# Substitutions in a minibinder against bacterial phosphoglycerate mutase

A surface that mixes charged and oily side chains poses a double problem: a binder has to cover the nonpolar groups while leaving each nearby charge with either water or a partner. This site on bacterial 2,3-diphosphoglycerate-dependent phosphoglycerate mutase, a glycolytic enzyme, is such a surface. Its helices and loops carry arginines and glutamates alongside aliphatic and aromatic residues.

Target sequence: MVGERQIILWRHGRTSWNAERRFQGQSDIELDDEGRAQAERAAELLAYLEPDRIIASDLARAWATAQALSVRTGVHVRADARLRETFAGEWEGLSRAELLERHGDEVARWASDSAARPGGGETRIEVADRVVAAITDGLEELAESETLVVATHGGAARAGIGALLELPPEQWACLGVLSNCAWSILSENSTGFGPAWRLQEYNAGSLPTPALADDR

Starting minibinder, 94 residues: SISDEYLKALVNNFLSDLLELVSGLLEGNEEEAAKIIKKFFKALGIDLDDDEVQVLIKILKKIEEEGSVTEEEFKQLKSMQRFLLAVKKYDIIF

Predicted starting complex, target first:
């Protein structure tokens, strides 16, 4: 392979709010026991990819996930608040059922419109802009063939990937939300033909079996 | 089958969450429970008929008493196309 940089977008491990199907947003919920185990298993696998730089959301669940990799590799984690999950205002802490019961029309609009504001918070477009900015800074002076790991959240990773692939925002729904502790790999395209980044792997490391799938 | 086990997990999550909304109403106020169930499905773009709502109330009462859906109840739910669509929409909308 010609010396192309890689980005690994890595979703944090499970929290109790994932298990309860509650919208977390920027509420600072910690990993649960299963989430910590997920982070250890993912870190073991990701260490084989020999990451050169690690950046992470400063929310506890993403920070703790990234630390599992840092301990194994000796690569320091740099926190960046621009990698946080969507700020979702009044929706934070509500379960999916409560959201549909109380805010059903807004949920339907948010599902189809990247410019909608969940709970009065951020649009998917605003999230993508700040995530890409953080990744751009994280790539600064990273050498050819080197790898940046980005520990972040389900919504943030999806919006960031959509933007890096240069998909129109109305098409980002074609990307599934990463499973807890799963990752996606983008390779830099220096040829000038097509978008600057190519998707190489999506939702890697996500199994358990489908019958035991988490809530995402 | 594996696909059935996955669908069963989605159905159980959906029903567990729906039960949380209506559990205090199932024995004393089925009319209000029915209204909440219809509103919940409508938020997913699905208009349940009265018969479907009554099937769900019966199953939810049984889950509240016994903890889980039986295989026979799962087969019944699999035959309810509007219900299955709601379960799938619920899984992916967030």
């Amino acid at each position: 392979m010609v010396g192309e940089r890689q980005i690994i977008l890595w979703r944090h491990g499970r929290t109790s709010w994932n298990a309860e199907r509650r919208f977390q947003g920027q509420s600072d919920i910690e990993l649960d026991d299963e989430g910590r185990a997920q982070a250890e298993r993912a870190a073991e696998l990701l260490a084989y990819l020999e990451p050169d730089r690690i950046i992470a959301s400063d929310l506890a669940r993403a920070w703790a996930t990234a630390q599992a990799l840092s301990v194994r590799t000796g690569v320091h984690v740099r926190a960046d608040a621009r990698l946080r999950e969507t700020f979702a205002g009044e929706w934070e802490g509500l379960s999916r059922a409560e959201l549909l019961e109380r805010h059903g029309d807004e949920v339907a609009r948010w599902a189809s419109d990247s410019a909608a504001r969940p709970g009065g918070g951020e649009t998917r477009i605003e999230v993508a802009d700040r995530v890409v900015a953080a990744i751009t800074d994280g790539l600064e002076e990273l050498a050819e063939s080197e790898t940046l790991v980005v520990a972040t959240h389900g919504g943030a990773a999806r919006a960031g990937i959509g933007a890096l692939l240069e998909l129109p925002p109305e098409q980002w729904a074609c990307l599934g939300v990463l499973s807890n502790c799963a990752w996606s790999i983008l390779s830099e395209n220096s040829t000038g033909f097509g978008p600057a980044w190519r998707l190489q792997e999506y939702n890697a490391g996500s199994l358990p079996t489908p019958a035991l799938a988490d809530d995402r | 089958s594996i696909s059935d086990e996955y669908l069963k997990a989605l159905v159980n999550n959906f029903l567990s969450d729906l039960l949380e909304l209506v559990s205090g109403l199932l024995e004393g106020n089925e009319e209000e429970a029915a209204k909440i169930i219809k509103k919940f499905f409508k938020a997913l773009g699905i208009d349940l008929d009265d018969d479907e709502v009554q099937v769900l109330i019966k199953i939810l009462k049984k889950i509240e008493e016994e903890g889980s859906v039986t295989e026979e109840e799962f087969k019944q739910l699999k035959s309810m196309q509007r219900f299955l669509l709601a379960v799938k929409k619920y899984d992916i909308i967030f």

All structures here are computed models, and the binding outcomes drawn from them are predicted, not measured. Each round makes substitutions in the parent, meaning the best binder so far, and compares the variant with it.

## Round 1: D17->E and Y90->Q

With D17->E and Y90->Q, predicted binding is much weaker, and the starting design remains the parent. There, binder D17 forms a salt bridge with target R21, while binder Y90 lies against target R96 and L100 and hydrogen-bonds to R96 and A97. The variant cannot be placed reliably on the target. Losing the broad aromatic ring is a plausible cause, but this round does not separate the substitutions.

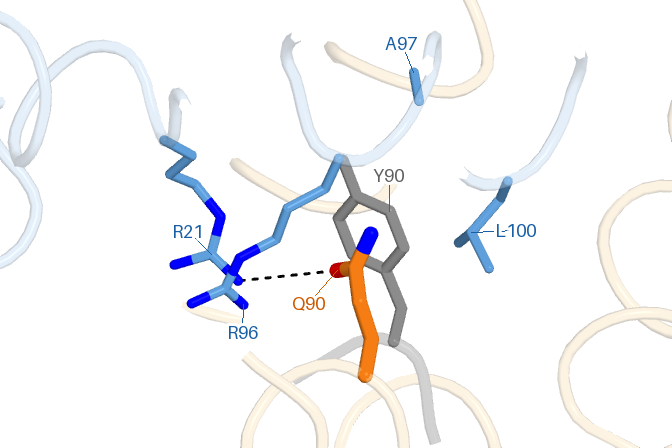
Binder Y90->Q, with the old side chain in gray, the new one in orange, and target R21, R96, A97 and L100 in blue. Dashes in these pictures mark polar contacts in a single prediction; the discussion ignores those that don't recur across predictions.

## Round 2: F94->Y

F94->Y weakens the modelled interaction and is dropped. The parent's terminal F94 nestles among target F23, R96, L99, L100 and V107, whereas the variant's binding position is uncertain. Tyrosine adds only a hydroxyl, which may be hard to satisfy in this mostly nonpolar pocket.

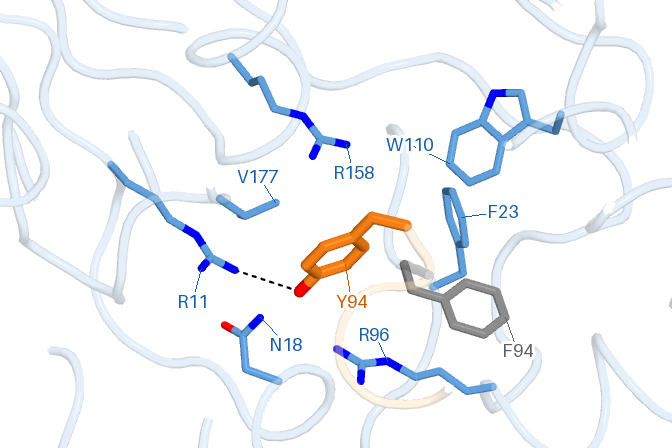
Binder F94->Y, with target residues including F23, R96 and W110.

## Round 3: A9->F and F94->P

Combining A9->F with F94->P makes predicted binding far weaker, so neither is kept. Binder A9, in helix 1, has no persistent contact with the target, and the variant yields no dependable model of the complex. Proline probably cannot fill the space occupied by the F94 ring, although the added bulk at position 9 could also contribute.

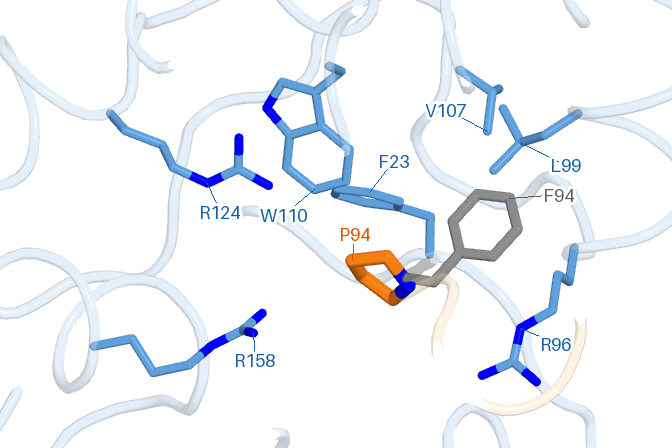
Binder F94->P, with target residues including F23, R96, L99 and V107.

## Round 4: L21->N and D47->E

The modelled interaction gets weaker with L21->N and D47->E, and the parent stands. Binder L21, in helix 1, touches target A97 and E101; asparagine reaches only A97, and binder F94 loses touch with target F23. Loop position 47 makes no lasting contact with either side chain, so reduced nonpolar coverage at position 21 is the likelier, though unproven, explanation.

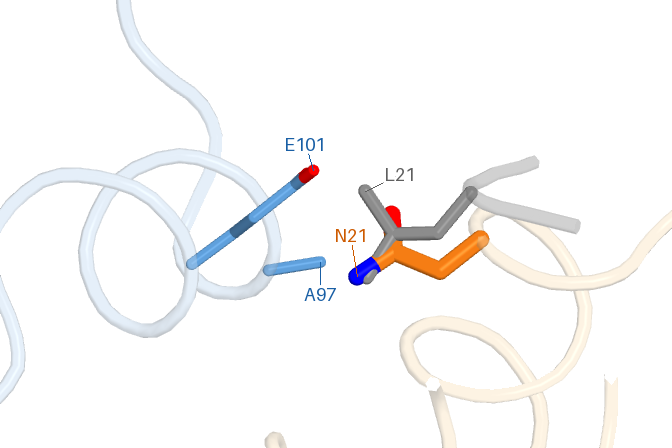
Binder L21->N beside target A97 and E101.

## Round 5: F94->W

F94->W leaves predicted binding about the same and is not adopted. Tryptophan retains the contacts with target F23, R96, L99, L100 and V107 and extends to W110, while binder N13 loses its hydrogen bond to target R21. The pocket appears to accept a larger aromatic group without net benefit.

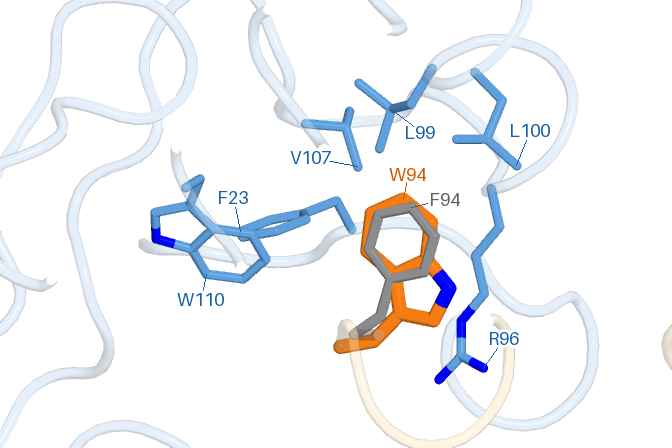
Binder F94->W among target F23, R96, L99, L100, V107 and W110.

## Round 6: N13->R and D17->E

Together, N13->R and D17->E make little difference to the modelled interaction, and the parent is retained. Both helix 1 positions rest against target R21 before and after. Arginine at 13 replaces a hydrogen bond with a nearby like charge, while glutamate at 17 preserves the salt bridge, which may help offset the repulsion.

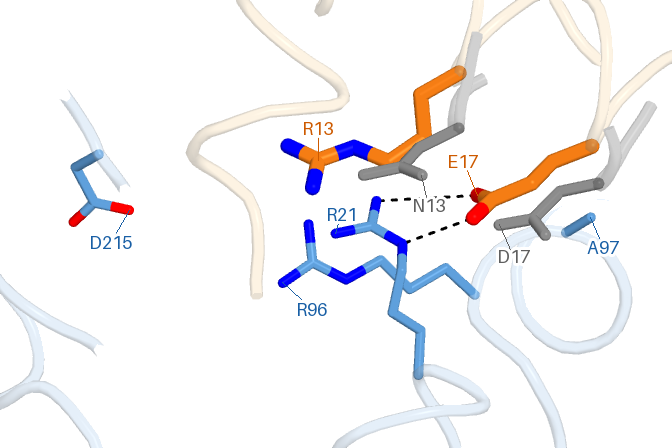
Binder N13->R and D17->E, with target R21, R96, A97 and D215.

## Round 7: I2->V and Y6->W

Predicted binding is essentially unchanged by I2->V and Y6->W, which are set aside. Shortening binder I2 removes its contact with target P210. Binder Y6 only grazes target P210, A211, A213 and R216, and tryptophan similarly brushes P208 and L212. This end of helix 1 seems to tolerate changes in size.

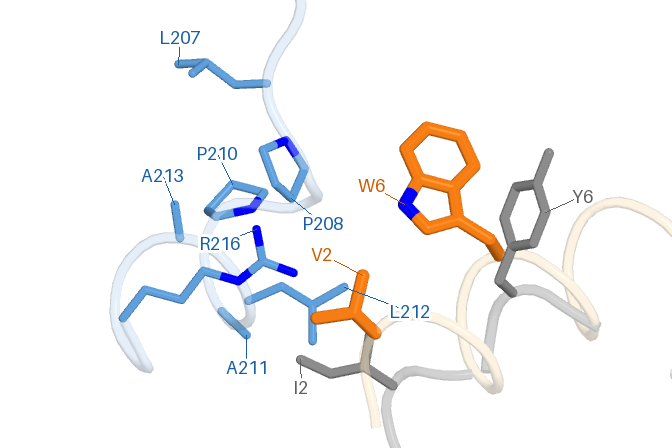
Binder I2->V and Y6->W, with target residues including P208, P210 and L212.

## Round 8: L44->K and D91->P

After L44->K and D91->P, the modelled interaction is much weaker, and both are discarded. In the parent, L44 meets target L100, and D91 makes a backbone hydrogen bond to target R96. The variant has no trustworthy placement. Lysine would bring charge to a nonpolar contact, and proline could distort helix 5; either might account for the loss.

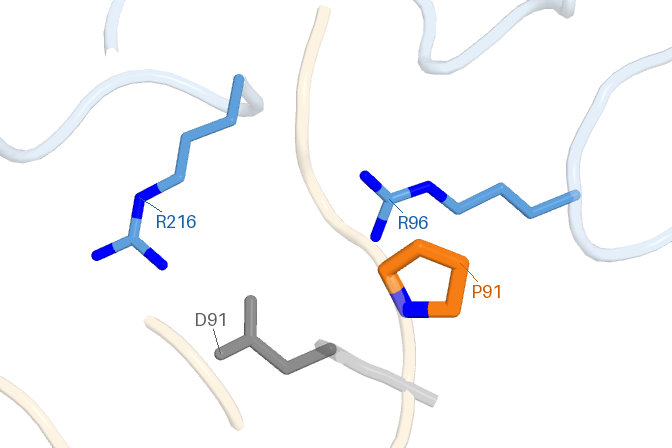
Binder D91->P, with the variant laid onto the parent's pose, near target R96 and R216.

## Round 9: L44->M

L44->M gives predicted binding comparable to the parent's and is not carried forward. Methionine keeps the contact between binder helix 2 and target L100, suggesting that another hydrophobic side chain can serve here. Elsewhere, binder K39 gains a salt bridge to target E101, while binder I93 loses contact with target V107 and A111.

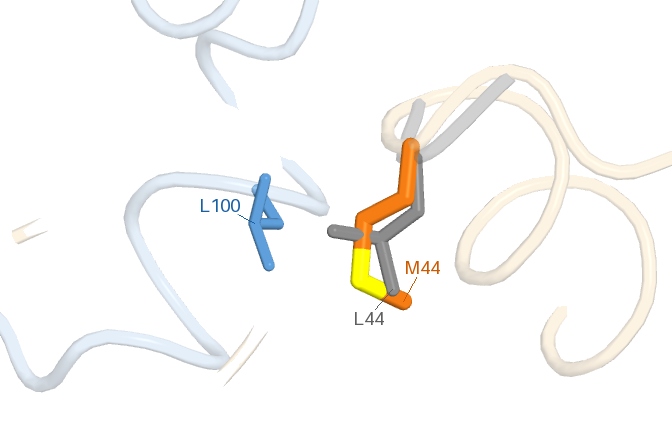
Binder L44->M beside target L100.

## Round 10: K39->R and D91->W

With K39->R and D91->W, predicted binding is stronger, and this variant becomes the parent. Binder K39, in helix 2, only skims target E101, whereas arginine forms a salt bridge with it. Binder position 91 exchanges its backbone hydrogen bond to target R96 for contact with target R21. Binder I36 also reaches E101, although binder N13 loses its hydrogen bond to R21 and binder F94 its contact with target F23.

Arginine's broad guanidinium group suits a carboxylate, and an indole ring can lie favorably along an arginine. Either substitution could therefore be responsible.

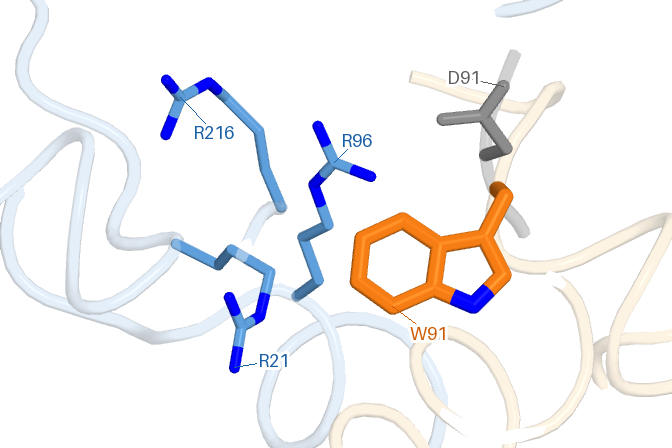
Binder D91->W, with target R21, R96 and R216.

## Round 11: F94->Y

In this parent, F94->Y leaves the modelled interaction about level, and phenylalanine stays. Binder F94 contacts target R96, L99, L100, V107 and W110; tyrosine instead lies against A111. Binder Y90 gains a backbone hydrogen bond to R96, and binder I93 loses V107. The shift fits the idea that the pocket disfavors a hydroxyl, but the contacts do not explain why the penalty of round 2 is absent.

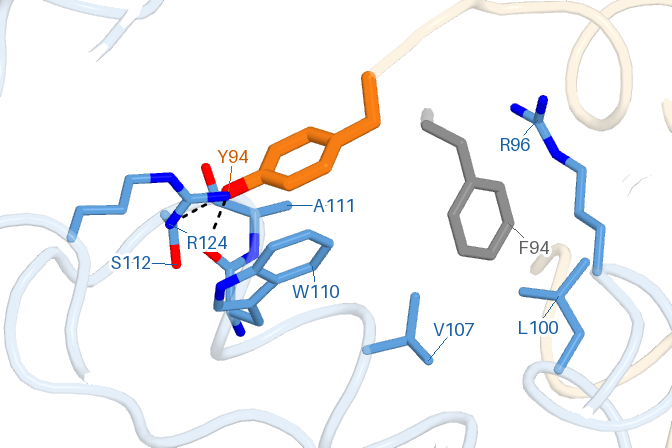
Binder F94->Y, with target residues including R96, V107, W110 and A111.

## Round 12: R39->K and F94->Y

Pairing R39->K with F94->Y makes predicted binding far weaker, and the parent is kept. The substitutions alter both the residue that bridges to target E101 and the ring seated by target L99, V107 and W110, and no reliable bound arrangement emerges. Set beside round 11, this suggests that tolerance of Y94 depends on arginine at binder position 39.

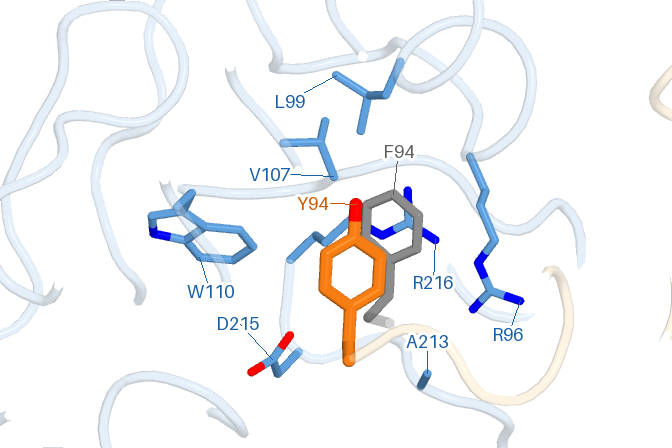
Binder F94->Y, with target residues including R96, L99, V107 and W110.

## Round 13: R39->K

R39->K alone weakens the modelled interaction, so arginine remains. Lysine hydrogen-bonds to the backbone of target E101 in place of the salt bridge, and binder I36 loses its contact with that glutamate. Because binder W91 is unchanged, this isolates a contribution from R39, probably through better pairing with the carboxylate.

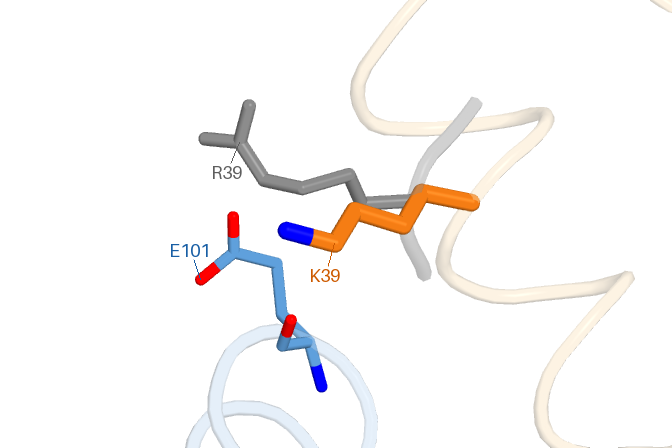
Binder R39->K beside target E101.

## Round 14: E5->I

Predicted binding is weaker with E5->I, which is rejected. Neither side chain at this helix 1 position touches the target consistently, so the contacts offer no explanation. Longer-range attraction between the glutamate and the target's arginines is one possibility.

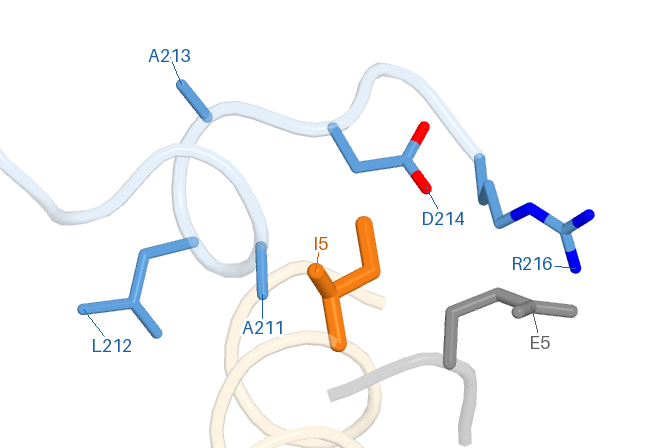
Binder E5->I, with target A211, L212, A213, D214 and R216.

## Round 15: F40->I

F40->I strengthens the modelled interaction and passes into the parent. The phenylalanine, in binder helix 2, rests on target A97 and L100; isoleucine meets L100 and E101, while binder I36 gives up its contact with E101. The smaller, branched side chain may fit more comfortably against this target helix.

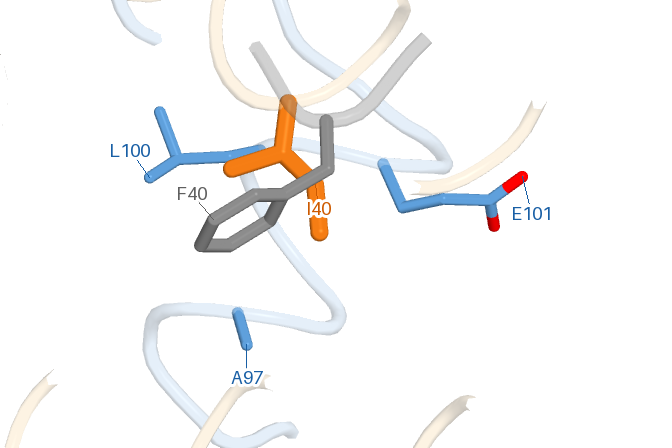
Binder F40->I beside target A97, L100 and E101.

## Round 16: A43->G

With A43->G, predicted binding gets stronger, and the variant takes over as parent. Binder A43 sits against target L100 and G104, which glycine hardly reaches. Binder R39 now lies along target E101 as well as pairing with it, while binder I93 loses target V107. Glycine usually destabilizes a helix, but removing the methyl group may let helix 2 settle better against the target.

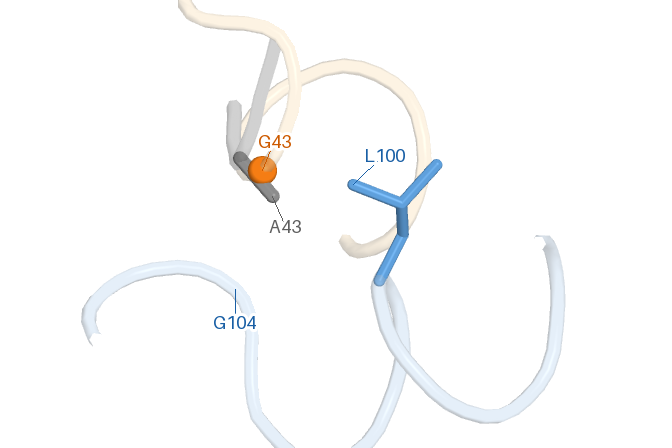
Binder A43->G beside target L100 and G104.

## Round 17: L18->I

L18->I has no appreciable effect on the modelled interaction, and leucine is retained. Neither isomer at this position in binder helix 1 makes sustained contact with the target, consistent with a conservative change outside the interface.

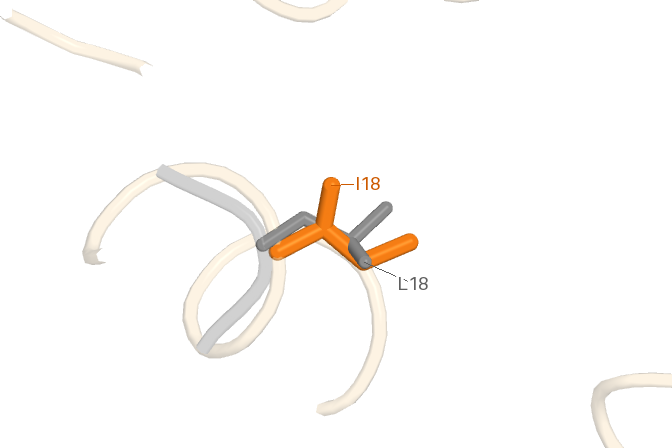
Binder L18->I, with no target residue close enough to be drawn.

## Round 18: K8->Y

Predicted binding holds roughly steady with K8->Y, leaving the parent in place. The substitution trades a positive charge for an aromatic ring in binder helix 1, but neither side chain engages the target steadily.

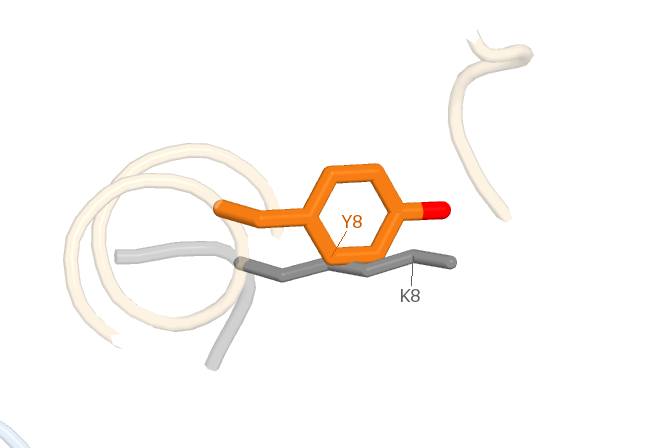
Binder K8->Y, with no target residue near enough to appear.

## The resulting design: K39->R, F40->I, A43->G and D91->W

The best design overall is the variant from round 16, whose predicted binding is much stronger than that of the starting design and whose interface is modelled with confidence.

Final sequence: SISDEYLKALVNNFLSDLLELVSGLLEGNEEEAAKIIKRIFKGLGIDLDDDEVQVLIKILKKIEEEGSVTEEEFKQLKSMQRFLLAVKKYWIIF

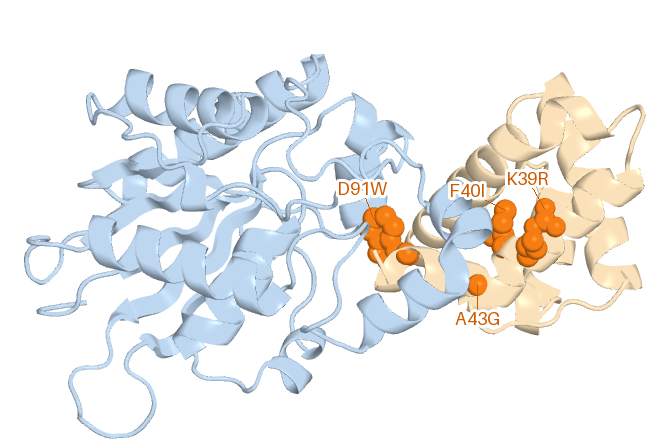
The whole final complex, with the target in pale blue, the binder in pale orange, and side chains that differ from the start as orange spheres.

## What this target wants from a binder

The predictions favor a close fit between binder helix 2 and target L100 and E101. Arginine at binder position 39 pairs with E101 and is preferred to lysine. Isoleucine at 40 and glycine at 43 are favored over their larger predecessors, and either leucine or methionine at 44 covers L100.

At the binder's C terminus, the models favor phenylalanine or tryptophan at 94 for the pocket around target L99, L100 and V107. Binder Y90 adds aromatic contact and hydrogen bonds around target R96 and A97. Binder W91 ends up against target A211, although its own contribution is never isolated. In helix 1, either acidic residue at 17 pairs with target R21, and L21 covers target A97, E98 and E101. Binder E5, which touches target L212 in the final model, is preferred to isoleucine.

The predictions argue against tyrosine at binder position 94, which is neutral at best. They also suggest avoiding proline at 91 or 94, lysine at 44, glutamine at 90 and asparagine at 21, with less certainty because each appears only alongside another substitution.